Designing a minibinder against RidA

The target is the enamine deaminase RidA (YjgF/YER057c/UK114 family) from Bacteroidota.

Target sequence: MRKQFFLSVATLLSVASCVHAQSDKFSVQLINPPEVVQPNGYSQAAVIDLGVSKMVILSGQVPLNVKGELIGKDNFEQQAEQVFVNIQKMITAAGGKMSDIVKLSYFILDTKHLKTLRAVRDKYIDVQHPPASTLVQVSGLFRDDVLLEIEATAVINLPKH

Starting binder sequence: MELEIYVSKSGRRAIIDLTTDEGNRLVLFIEKYDENKYVAFFYVVKDGKGTPFKEIEVPKENLTAEELLKEALKIFEEHKEEAMKKFGI

Folding the sequences together gives this model.
């Protein structure tokens, strides 16, 4: 039956049109750059494609080097430096710069270190266009010897062509 | 071209970040790995993506900030042309 054959093809094309709508979804990649400590049970960053830009949400960074060793035991300045370098490695792996950071969230054990934290921060961020900020004092972090953790979010504009 | 350089006062780490006129980047991270060496890591940033290029062991002990900067600049210049050619930057 010739007309039923053509009707079946038209029905398949309609289903294919519905499947085509999935191409409009934002994509998300979960990444673990090799130059920071390898995570256990989580990803180091989520990269969200927004079209002309991408959003990068980092896991909170701690003062561990690539081998998972604490840098700056009992030394807040050295710990803060390591955390900012870890953030920079993550942002670079995602294709961005530290000036692409739009939000920093600070989790610290003791607010007596705020002046030191800001001095270290200002070496790494765009001080002319500082990101949005949250800072809280917490009663503990994932290890006793960790004095701070910093979570960063970036929006990276893609090159125009 | 634009070049940004960071060197820690402790001589523990340095970062060199070159941005080409086309907006591509070559980034070197060099840091103390253990008591006997530093390790240098290169990233090439192109088309919105950071790609690892090369890892180099540097058998130097505790460098001053000035000595580390000189070492980092040497390594950067030694590999810049290779990276730019390989990645088309």
């Amino acid at each position: 039956m010739r007309k039923q054959f053509f009707l079946s093809v038209a029905t398949l094309l309609s289903v294919a049109s519905c499947v085509h709508a999935q191409s409009d979804k934002f994509s998300v990649q979960l990444i673990n750059p090799p130059e920071v400590v390898q995570p256990n049970g989580y990803s180091q960053a989520a990269v969200i494609d927004l079209g002309v830009s991408k959003m990068v949400i980092l896991s909170g960074q701690v003062p561990l080097n690539v081998k998972g060793e604490l840098i700056g035991k009992d030394n807040f300045e050295q710990q803060a430096e390591q955390v900012f370098v870890n953030i920079q490695k993550m942002i670079t792996a995602a294709g961005g710069k530290m000036s692409d950071i739009v939000k920093l969230s600070y989790f610290i054990l003791d607010t007596k270190h705020l002046k030191t934290l800001r001095a270290v921060r200002d070496k790494y961020i765009d001080v002319q266009h500082p990101p949005a900020s949250t800072l809280v004092q917490v009663s503990g972090l994932f290890r006793d010897d960790v004095l701070l953790e910093i979570e960063a979010t970036a929006v990276i504009n893609l090159p125009k062509h | 071209m634009e070049l940004e350089i960071y060197v820690s006062k402790s001589g523990r780490r340095a970062i060199i970040d070159l941005t080409t006129d086309e907006g591509n980047r070559l980034v070197l991270f060099i840091e103390k790995y253990d008591e006997n060496k530093y390790v240098a890591f290169f990233y090439v940033v192109k088309d919105g993506k950071g790609t690892p290029f090369k890892e180099i062991e540097v058998p130097k002990e505790n460098l001053t900030a000035e000595e580390l900067l000189k070492e980092a600049l040497k390594i950067f210049e030694e590999h810049k042309e290779e990276a730019m050619k390989k990645f088309g930057i």

All structures and binding changes described here are computational predictions, unconfirmed by measurement.

1. The binder edit Tyr33→Ala is predicted to boost binding. Tyr33, on the third strand, rests against target Lys67 and hydrogen-bonds to it through the backbone, whereas alanine has no lasting contact. Elsewhere, binder Glu4 gains a salt bridge to target Lys97, while contacts with target Gln82 and Tyr124 loosen, so the benefit may be indirect. This design becomes the parent sequence, on which edits are made.

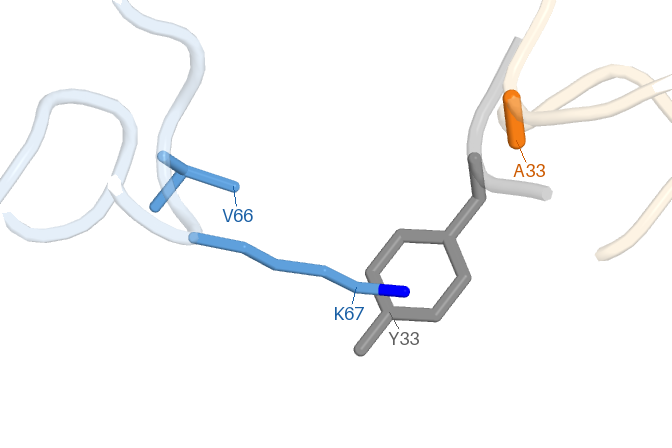
Tyr33→Ala near target Val66 and Lys67, with the old side chain gray, the new one orange and target residues blue. These views use one predicted model apiece and draw its polar contacts as dashes; the text goes by what most predictions agree on, which may be fewer bonds.

2. With Glu4→Met, computed binding goes down sharply. The binder's first strand loses its salt bridge to target Lys97, and methionine only grazes target Gln88. A hydrophobic side chain with little to lie against probably suits this polar spot poorly. The edit is dropped.

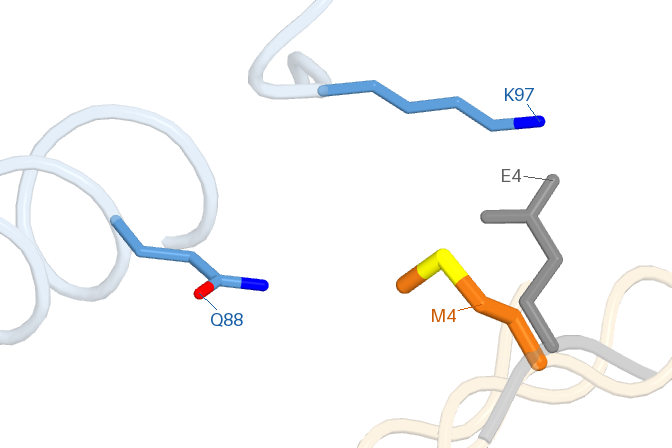
Glu4→Met with target Gln88 and Lys97.

3. Phe29→Thr gives a far poorer predicted binder and is discarded. The third-strand phenylalanine lies across Gln88, Lys89 and Thr92 of a target helix. With threonine, the complex cannot be modelled reliably, suggesting that the broad ring anchors the binder.

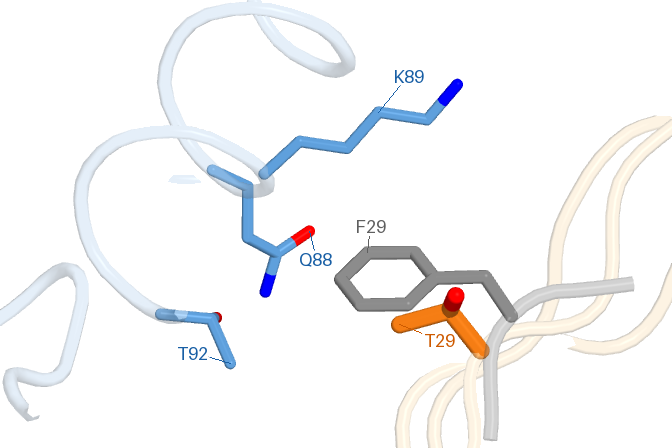
Phe29→Thr with target Gln88, Lys89 and Thr92.

4. Asp17→Arg is predicted to be severely damaging. Binder Asp17, on the second strand, only brushes target Lys97, yet the variant has no dependable binding orientation. A small acidic side chain may suit the surroundings of that lysine, although so faint a contact hardly explains the size of the effect. Asp17 stays.

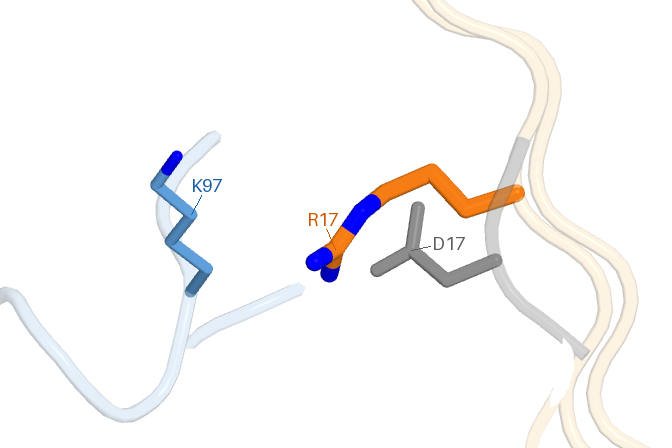
Asp17→Arg with target Lys97.

5. Computed binding goes up with Glu55→Arg. Glutamate on the binder's fifth strand has no stable partner, while arginine forms a salt bridge with Glu35 in a target loop. The gain could come from that pairing or simply from removing a negative charge near another. Arg55 joins the parent sequence.

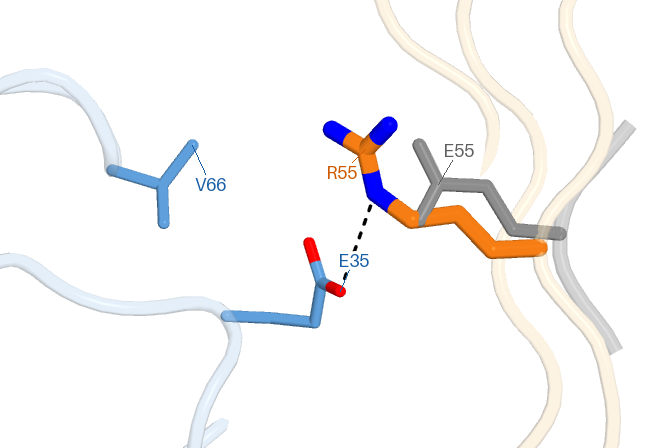
Glu55→Arg with target Glu35 and Val66.

6. The Phe29→Tyr variant is predicted to bind much worse. The ring keeps its packing and adds hydrogen bonds to target Thr92 and the Gln88 backbone, but binder Tyr6 loses contacts with target Glu81 and Lys123. Stripping water from a hydroxyl and fitting it here may cost more than its bonds repay. Phe29 remains.

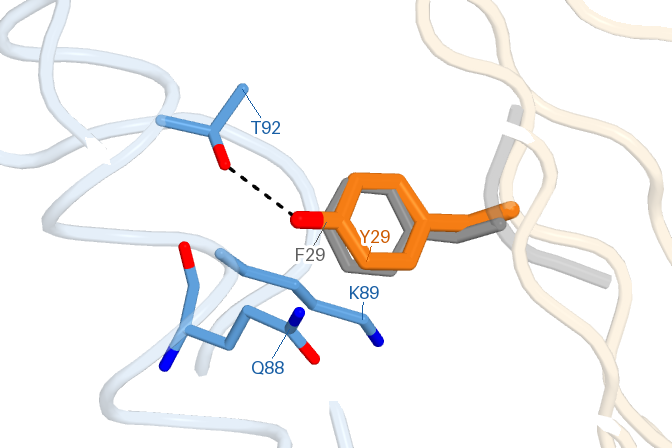
Phe29→Tyr with target Gln88, Lys89 and Thr92.

7. Asn24→Asp leaves computed binding essentially unchanged. Neither side chain at this third-strand position steadily reaches the target, which probably explains why the added charge matters little. The edit is not kept.

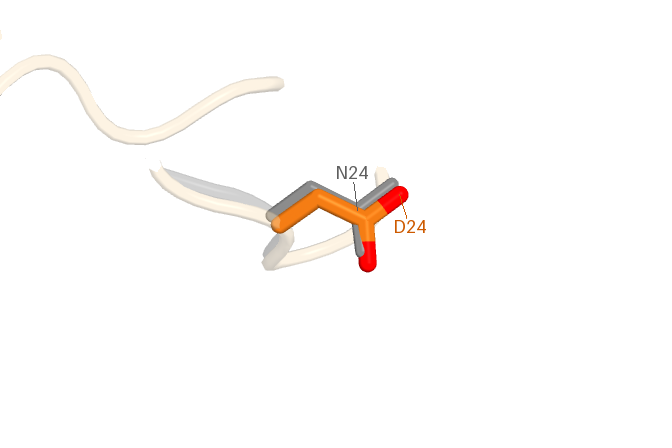
Asn24→Asp, with no target residue near enough to draw.

8. Arg25→Ser is predicted to diminish binding. The third-strand arginine hydrogen-bonds to the backbone of target Gly96 and lies along Lys97 despite their like charges. Serine scarcely reaches that lysine, whose salt bridge switches from binder Glu4 to Asp17. Arginine's reach and hydrogen bond seem to outweigh the repulsion, and it stays.

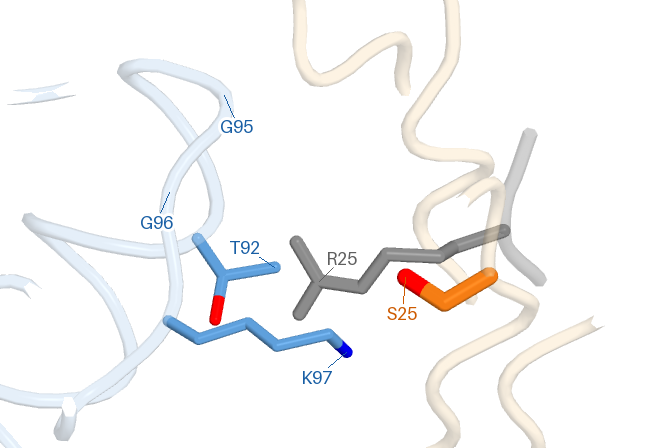
Arg25→Ser with target Thr92, Gly95, Gly96 and Lys97.

9. Asp17→Leu makes a far poorer predicted binder and is set aside. The aspartate's light touch on target Lys97 gives way to a complex too uncertain to interpret. Since basic and hydrophobic replacements fare alike, the aspartate's charge or small size probably matters.

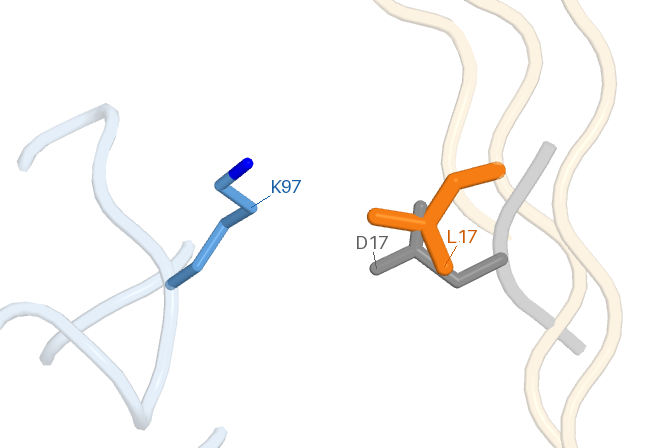
Asp17→Leu with target Lys97.

10. Together, Arg12→Asp and Arg13→Ala are predicted to be advantageous. Binder Asp12, in a loop, settles against target Ile71, which arginine only skimmed. Ala13, on the second strand, gives up target Gln82 but still meets Val85. Binder Ser8, Ser10 and Ile15 gain packing against target Glu81, Gln78 and Val85, respectively. Removing two long, positive side chains may allow a closer fit, though neither edit can be credited alone. Binder Tyr6 loses a hydrogen bond and Glu4 its salt bridge, so that bridge appears dispensable here. Both edits enter the parent sequence.

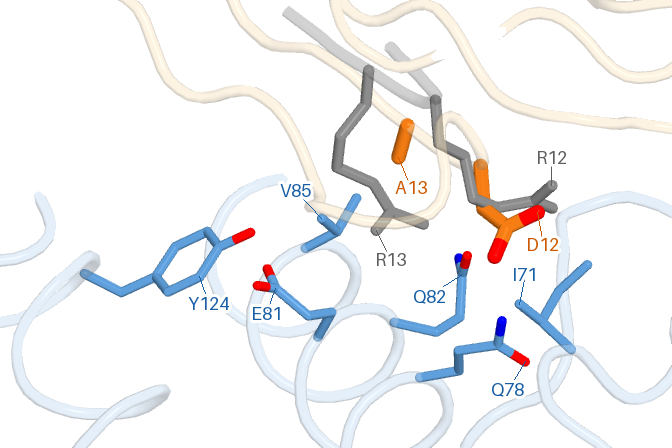
Arg12→Asp and Arg13→Ala with target Ile71, Gln78, Glu81, Gln82, Val85 and Tyr124.

11. Lys9→Arg is predicted to be tolerated, without a clear gain. Either residue in this binder loop forms a salt bridge with target Glu77, so the two positive groups appear interchangeable. Lys9 is retained.

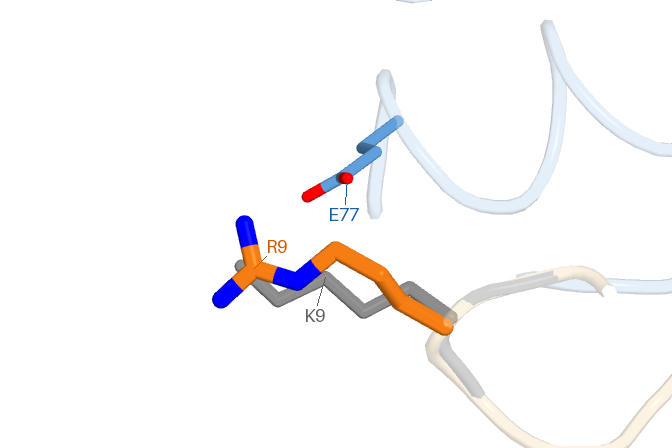
Lys9→Arg with target Glu77.

12. With Phe29→Tyr and Tyr43→Gly, computed binding goes down. Binder Tyr29 again hydrogen-bonds to target Gln88 and Thr92. Glycine on the fourth strand abandons the packing against target Thr92 and Ala93, and binder Arg55 loses its salt bridge. Step 6 makes Tyr29 a suspect, but glycine's share is unclear. Neither edit is kept.

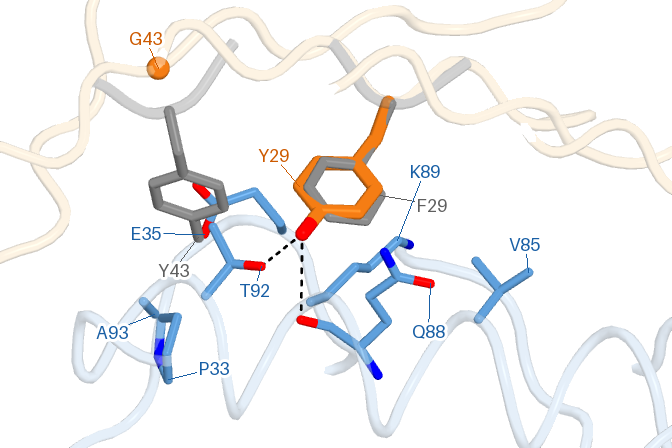
Phe29→Tyr and Tyr43→Gly with target residues including Glu35, Gln88, Lys89, Thr92 and Ala93.

13. The Arg55→Tyr variant is predicted to bind about as well as the parent sequence. The salt bridge to target Glu35 disappears and tyrosine merely brushes target Val66 and Lys67, while binder Tyr43 regains contact with Glu35. The gain in step 5 may therefore owe more to removing glutamate than to forming the bridge. Arg55 stays.

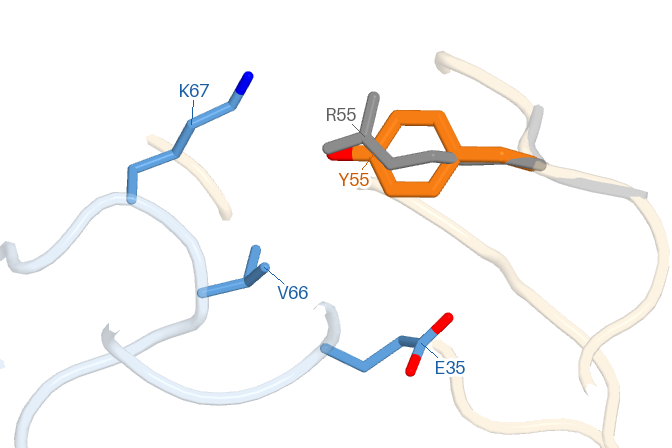
Arg55→Tyr with target Glu35, Val66 and Lys67.

14. Val27→Gly with Tyr43→Leu leaves computed binding about level. The binder's third strand loses valine's contact with target Thr92, while Leu43 still covers that threonine and trades target Ala93 for Glu35. Neither original side chain seems essential, although the edits could offset each other. The parent sequence is unchanged.

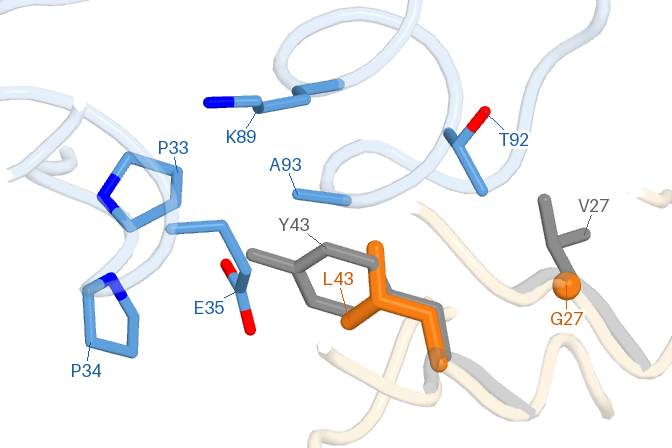
Val27→Gly and Tyr43→Leu with target Pro33, Pro34, Glu35, Lys89, Thr92 and Ala93.

15. Combining Phe29→Tyr with Lys49→Arg is predicted to be damaging. Binder Tyr29 makes the same extra hydrogen bonds as before. On the fifth strand, lysine grazes target Gly95, and arginine grazes both Gly95 and Ala93. Tyrosine is the likelier cause, given its effect alone. Both edits are dropped.

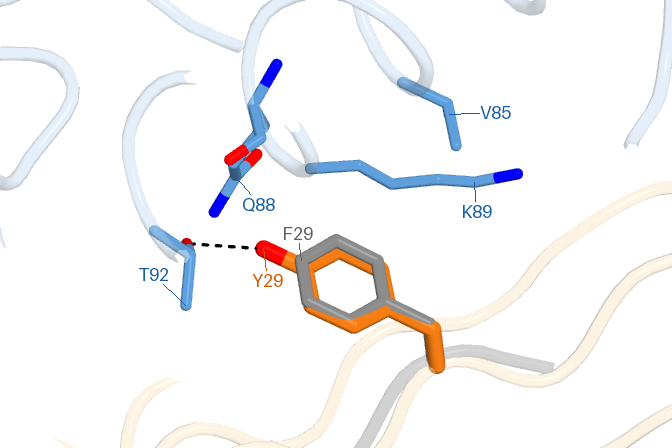
Phe29→Tyr with target Val85, Gln88, Lys89 and Thr92.

16. Val45→Leu is predicted to diminish binding greatly. The fourth-strand valine sits against target Gly95. Leucine also reaches target Thr92, but the backbone hydrogen bond between binder Gly50 and target Ala93 is lost. The longer side chain may wedge the backbones apart, and Val45 remains.

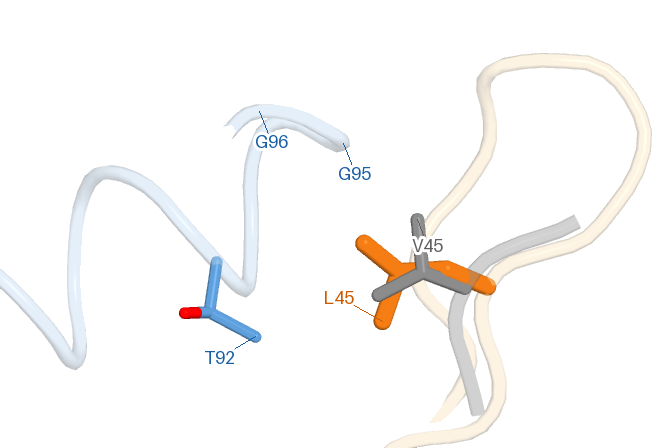
Val45→Leu with target Thr92, Gly95 and Gly96.

17. Asn24→Asp with Tyr43→Phe is predicted to be tolerated, with little net change. Binder position 24 still has no steady partner, while Phe43 keeps target Thr92 and Ala93 and adds Glu35, suggesting that the hydroxyl is unnecessary. Binder Gly50 loses its backbone bond here too, so that loss alone is unlikely to explain step 16. The pair is not adopted.

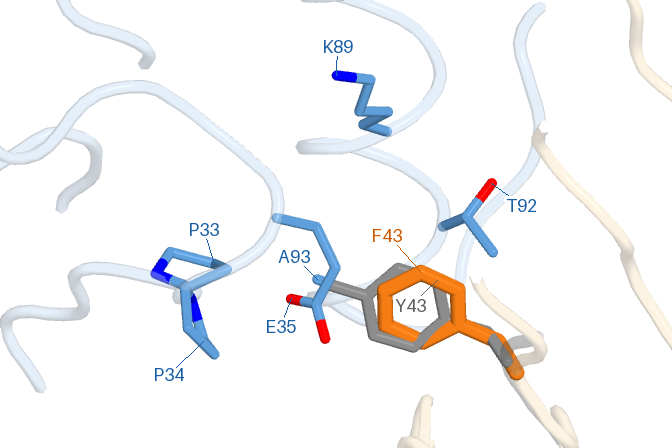
Tyr43→Phe with target Pro33, Pro34, Glu35, Lys89, Thr92 and Ala93.

The best design is the parent sequence from step 10, carrying Arg12→Asp, Arg13→Ala, Tyr33→Ala and Glu55→Arg. It is a far better predicted binder than the start, and its interface is modelled with confidence.

Final binder sequence: MELEIYVSKSGDAAIIDLTTDEGNRLVLFIEKADENKYVAFFYVVKDGKGTPFKRIEVPKENLTAEELLKEALKIFEEHKEEAMKKFGI

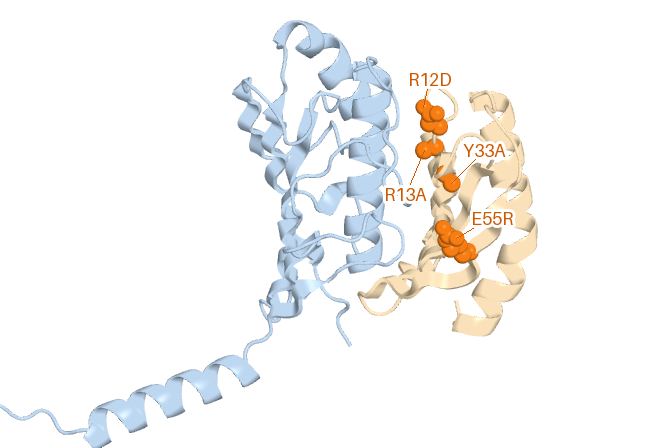
The final complex, with the target pale blue, the binder pale orange and side chains that differ from the start as orange spheres.

The predictions favor a largely hydrophobic sheet face laid over the target helix bearing Val85, Gln88, Lys89 and Thr92. Binder position 29 does best with phenylalanine, and position 45 with a compact valine against target Gly95. Position 43 is more permissive, accepting leucine or phenylalanine in the pairs tried. Near target Lys97, the favored binder residues are the acidic Glu4 and Asp17, along with Arg25, which reaches the target backbone.

Around this core, the modelled interface pairs binder Lys9 with target Glu77 and binder Glu31 with target Lys89. The predictions also favor the short binder pair Asp12 and Ala13, alanine at 33, and arginine or tyrosine over glutamate at 55. They argue against threonine or tyrosine at 29, extra bulk at 45, shortening Arg25 and giving up the acids at 4 and 17, even when a replacement offers new contacts.